# A nanobody against the flagellar protein FlbD

The surface covered by the nanobody on FlbD, a flagellar protein from Micrococcales, comprised N-terminal strands with exposed backbone and arginines, together with an adjoining hydrophobic patch edged by an aspartate.

Target sequence: MIVLTRLNHSRFAVNPDLIERVQAAPDTTITLVDGATFVVTESMNKVIEEITDFRARVLATAAVLSRADDPQEER

Starting nanobody: QVQLQESGGGLVQPGGSLRLSCAASGFTFGLYVFGWFRQAPGKEREFVAASNLRIRSTNYADSVKGRFTISTDNAKNTVYLQMNSLNSGDTAVYYCAAELSPLIINLDEEDYEYWGQGTQVTVSS

The predicted pose of the binder on its target:
């Protein structure tokens, strides 16, 4: 999950796979697959960076687990 | 009519383990995010862990990641917090909390609608 911050400074964790779209006009708005909408303090570029870093970390962890032992280990 | 009731707190030695329970009576279990918060003396209440059953996701505070595990038993309407490798920094009152299940996990206490009474965990020094 990635952590984002509302305009009132409350924080939430969201699975990037549940994000349908990210828009900026001018505040960054996150729309989830269920239609729920969140206005966040992070810029659109920052949100994209966090999603990219999360997915990069998932791939790096999977590579380490595969090299450590069983190439049959998924996830 | 809804109620959260924590149990399982107590005195434990450093490096020890403890399992907290939260009975979630009156809830349609699985429609809620269940979380654990803690408050040390003189400090603000802080997020520890939460489970969102709708999206099958959990989240942990960095200070407890790898040592604590949140789990649920739907048949018993009970939430657990398994606490391992305890240290003096874990001494606090632990609270069970609940919020109607969004697709997220809120990390701040003001977003949770229901609270238990708390259970004391003391790690002896």

Residues are numbered sequentially along each chain, without an antibody scheme. All structures and binding effects came from computation rather than measurement. Each variant was compared with its parent, the best design up to that point. Every change was made in the binder, in CDR3 unless noted.

## 1. Positions 57 and 107

The first variant combined S to L at position 57, in CDR2, with L to W at position 107. The serine had touched target M1, while the leucine lay against V3, R11 and F12 and hydrogen-bonded to R11 through its backbone. Predicted binding was far weaker than the parent's, and no reliable pose emerged. Either larger side chain could have crowded the interface.

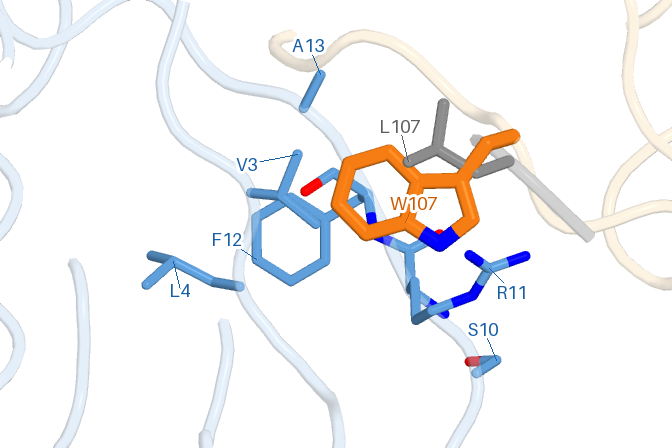
L to W at position 107, overlaid on the parent's pose near target V3, R11 and F12, with the old side chain gray, the new orange and the target blue. Throughout, dashed lines are the polar contacts of just the one model drawn; some don't hold up in repeat predictions, and the text doesn't count them.

## 2. Positions 107 and 108

L to R at position 107 accompanied D to Q at position 108. Both original residues had engaged target R11, the aspartate through a salt bridge and a hydrogen bond to its backbone. The binder's modelled hold was much weaker, with no dependable placement. Adding positive charge and removing negative charge beside an arginine were both plausible causes.

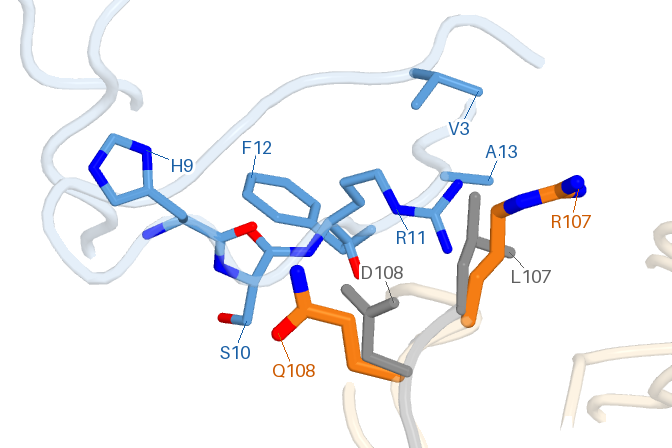
L to R at position 107 and D to Q at position 108, overlaid on the parent's pose near target V3, R11 and F12.

## 3. Position 105

The change was I to L at position 105, where isoleucine had contacted target M1 and paired its backbone with A13. It was classified as sharply reducing predicted affinity, and left the pose uncertain. Isoleucine's β-branching favors extended backbone and may have supported that pairing.

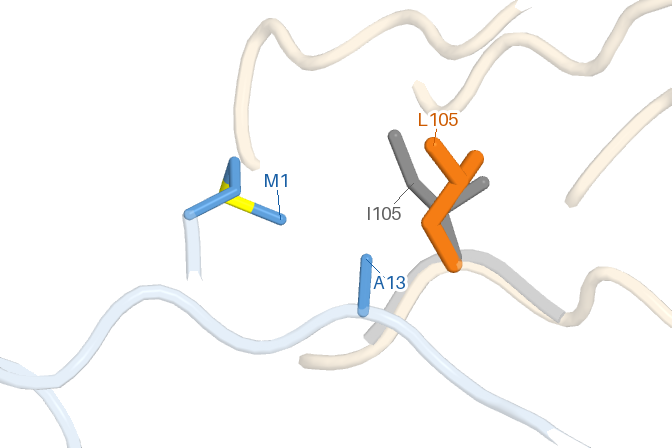
I to L at position 105, with target M1 and A13.

## 4. Position 107

Once L to I at position 107 was introduced, at the contact with target V3, R11 and F12, the computed interaction weakened greatly. No trustworthy complex was obtained. Since the residues are isomers, shape probably mattered here beyond hydrophobicity.

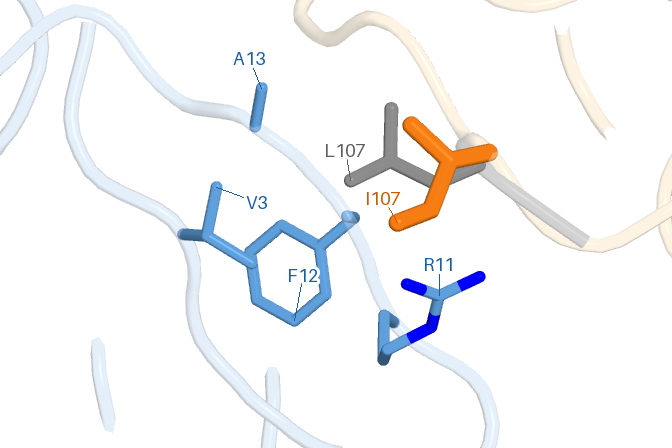
L to I at position 107, overlaid on the parent's pose near target V3, R11 and F12.

## 5. Position 105

I to W at position 105 placed an aromatic ring where isoleucine had met target M1. Recognition was predicted to deteriorate severely, and the binder could not be placed with confidence. As with leucine, β-branching was lost, and the ring may also have been too large.

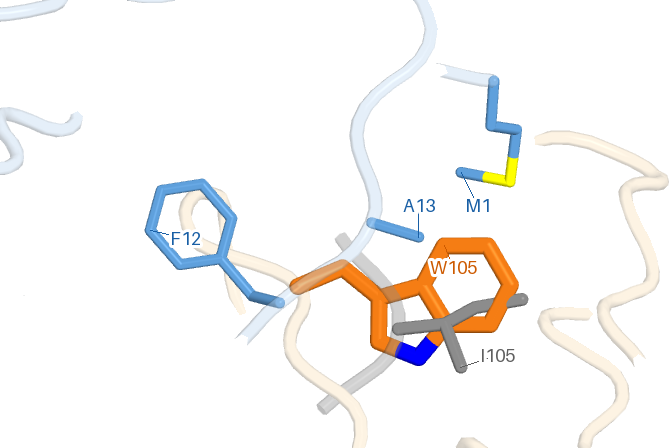
I to W at position 105, overlaid on the parent's pose near target M1 and A13.

## 6. Positions 102 and 106

P to R at position 102 was paired with N to L at position 106. The proline had made no consistent contact, whereas the asparagine had hydrogen-bonded to target R6. This variant came out ahead in predicted binding and became the parent. R102 grazed target D34, and L106 brushed R6 and R11 without the hydrogen bond. Charge attraction to D34 may have helped, but the two effects were not separated.

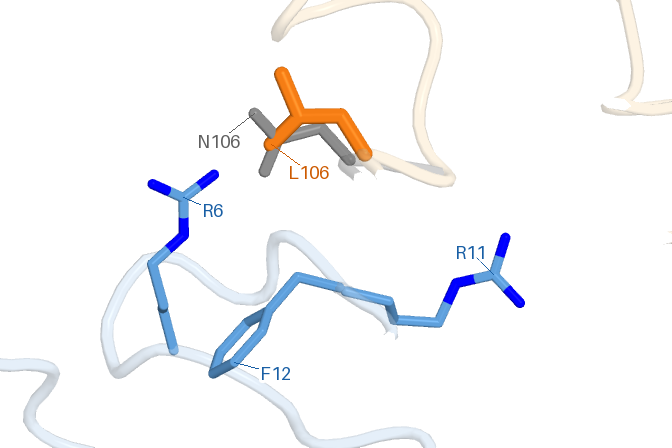
N to L at position 106, with target R6, R11 and F12.

## 7. Position 107

The next change, L to Y at position 107, again concerned the contact with target V3, R11 and F12. The variant was predicted to bind far less strongly than its parent and had no credible pose. Like tryptophan, tyrosine probably fitted poorly in a space suited to leucine.

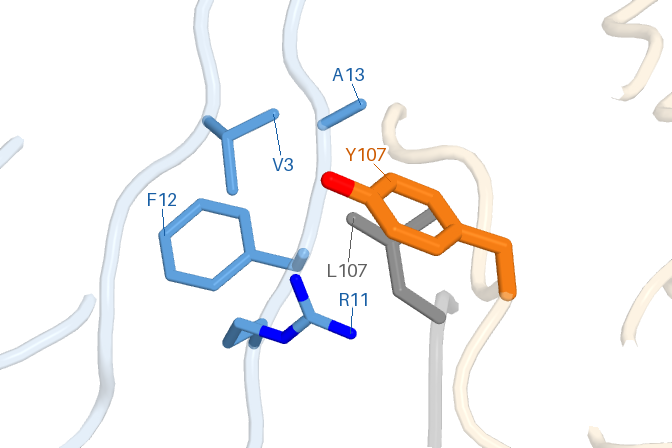
L to Y at position 107, with target V3, R11 and F12.

## 8. Position 102

R to G at position 102 removed the side chain that had grazed target D34. The modelled hold was weaker, and glycine made no lasting contact. This suggested a contribution from the arginine's charge, although glycine might also have loosened the loop.

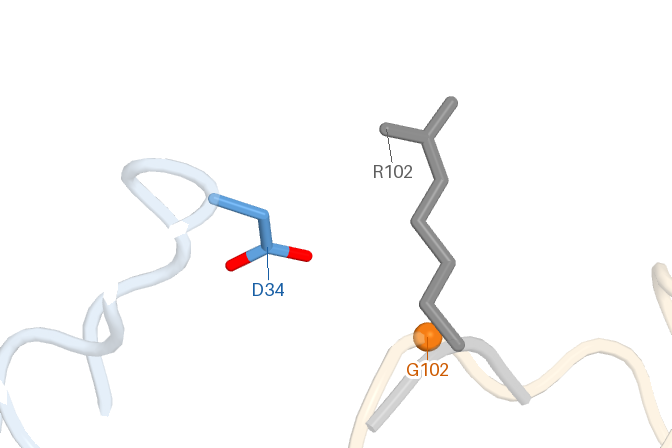
R to G at position 102, with target D34.

## 9. Position 107

L to I at position 107, against target V3, R11 and F12, was repeated on the parent carrying R102 and L106. It was classed as reducing predicted affinity, though less severely than before. Isoleucine kept those contacts and the backbone pairing, but lost an additional hydrogen bond to R11. Branching nearer the backbone may have worsened the fit.

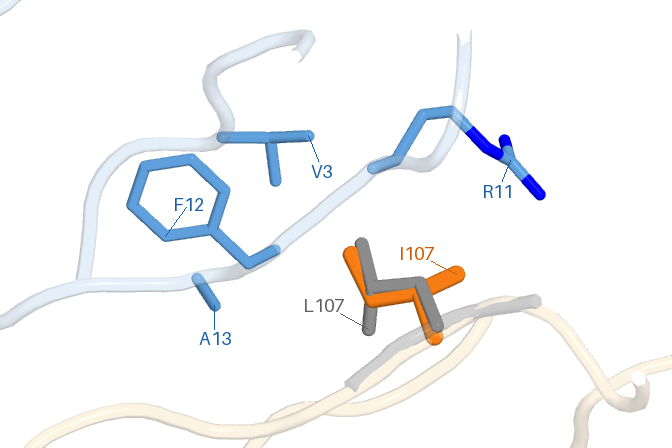
L to I at position 107, with target V3, R11 and F12.

## 10. Position 100

With L to K at position 100, where leucine had no stable target contact, the computed interaction strengthened, and the variant became the parent. Lysine made no such contact either, and binder L107 lost its additional hydrogen bond to target R11. The contacts did not explain the gain.

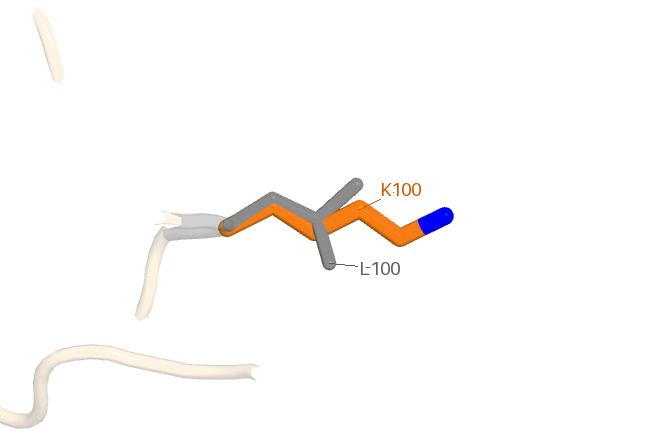
L to K at position 100, with no target residue near enough to show.

## 11. Position 55

I to L at position 55 altered the CDR2 residue resting on target L18, in a helix. Recognition was predicted to deteriorate. Leucine still reached L18, so any difference in fit was subtler than the contacts revealed.

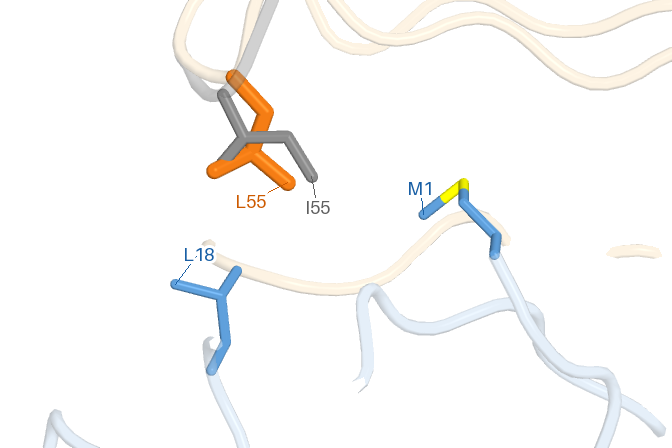
I to L at position 55, with target M1 and L18.

## 12. Position 108

D to R at position 108 reversed the charge of the residue that had packed, hydrogen-bonded and formed a salt bridge with target R11. The variant fell far behind its parent in predicted binding, with its pose unresolved. Repulsion from R11 in place of attraction was the likely cause.

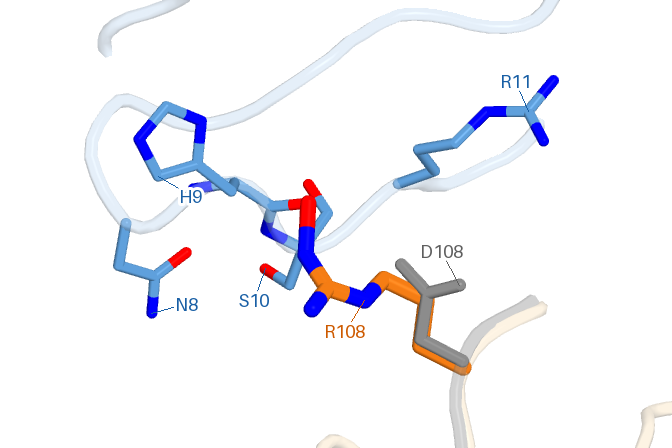
D to R at position 108, with target S10 and R11.

## 13. Positions 103 and 106

L to R at position 103 came with L to A at position 106. The former leucine had contacted target L18, L32 and D34, and the latter had brushed R6 and R11. Predicted binding was much weaker. R103 kept L18 and formed a salt bridge with D34 but lost L32. A106 skimmed R11 and F12, and binder D108 gained contact with target S10. The salt bridge perhaps could not repay lost hydrophobic packing, though either change could have been responsible.

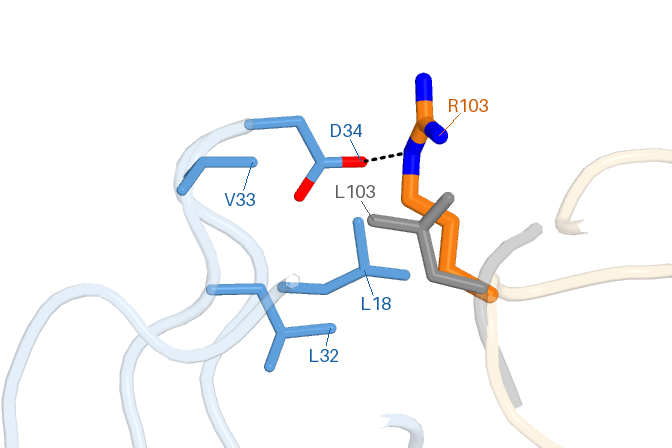
L to R at position 103, with target L18, L32 and D34.

## 14. Position 103

L to F at position 103 was made alone, at the same contact with target L18, L32 and D34. The modelled hold was far weaker. Phenylalanine retained L18 and D34 but met V33 instead of L32. Both replacements here had lost L32, suggesting that leucine's fit against it mattered.

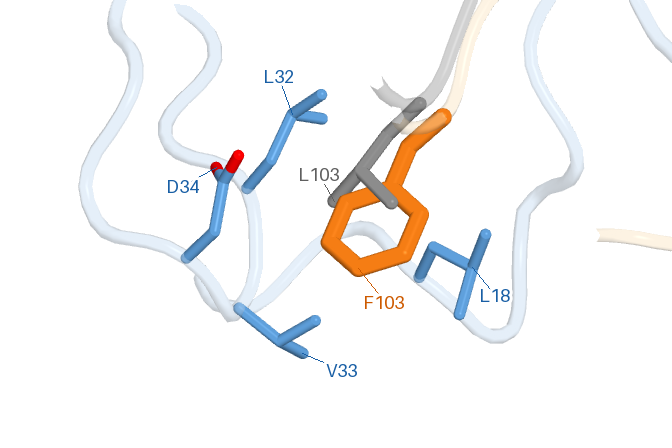
L to F at position 103, with target L18, L32, V33 and D34.

## 15. Positions 59 and 105

N to V at position 59, in CDR2, was combined with I to D at position 105. The asparagine had lightly touched target A13, and the isoleucine had contacted M1 and paired with A13. The pair was classified as greatly reducing predicted affinity and gave no convincing pose. Aspartate, neither hydrophobic nor β-branched, was a likely cause, but valine's part remained unknown.

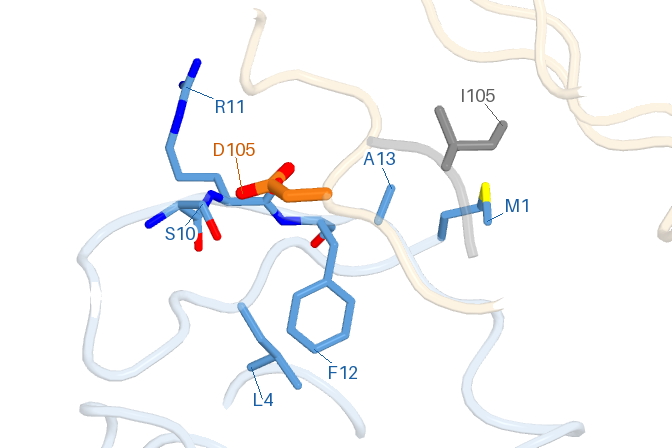
I to D at position 105, overlaid on the parent's pose near target M1 and A13.

## 16. Position 106

L to N at position 106 restored the starting residue where leucine had brushed target R6 and R11. The computed interaction strengthened, and the change was kept. Asparagine regained its hydrogen bond to R6, its amide probably suiting arginine better. By inference, the earlier paired gain had come from R102.

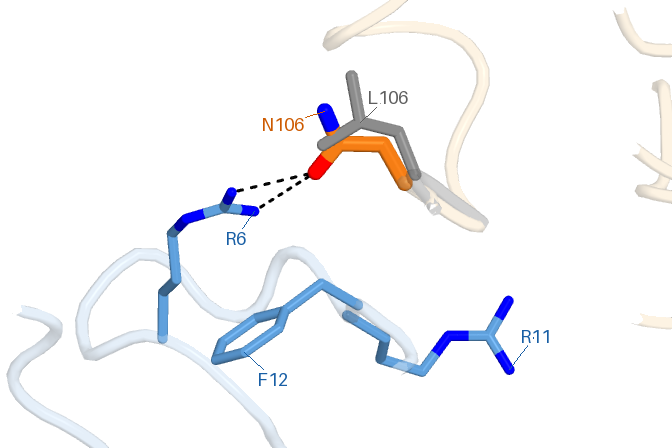
L to N at position 106, with target R6, R11 and F12.

## The final design and what the target favored

The last variant was the best overall, with a confidently modelled interface and far stronger predicted binding than the start. It differed only by L to K at position 100 and P to R at position 102.

Final nanobody: QVQLQESGGGLVQPGGSLRLSCAASGFTFGLYVFGWFRQAPGKEREFVAASNLRIRSTNYADSVKGRFTISTDNAKNTVYLQMNSLNSGDTAVYYCAAEKSRLIINLDEEDYEYWGQGTQVTVSS

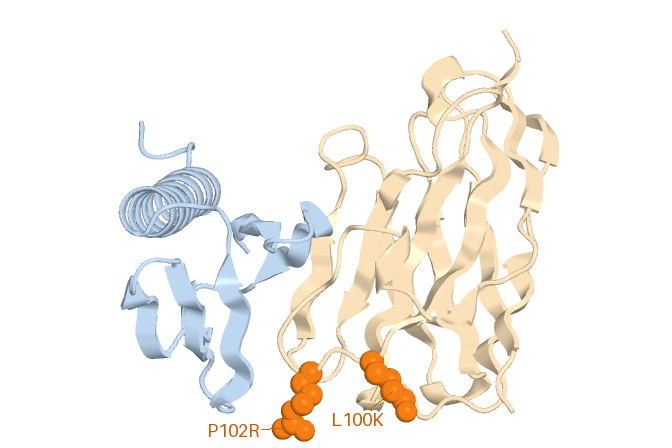
The final complex, with the target pale blue, the binder pale orange and the changed side chains as orange spheres.

The predictions favored a closely fitted hydrophobic core in CDR3: L103 against target L18, L32 and D34, I105 against M1, and L107 against V3, R11 and F12. Backbone pairing joined binder I105 to target A13 and binder L107 to target R11. Binder I104, never varied, covered F12, V14 and F38. In CDR2, isoleucine was preferred to leucine at position 55, against target L18.

Around this core, they favored complementary polar groups: binder N106 hydrogen-bonding to target R6, D108 forming a salt bridge with R11, and R102 forming one with D34 in the final model. Binder D111, also unvaried, paired with R6. Lysine was favored at position 100 for reasons that remained unclear.

The changes to avoid, on these predictions, were aromatic residues at positions 103, 105 and 107, positive charge facing target R11, and even exchanges between leucine and isoleucine at positions 55, 105 and 107.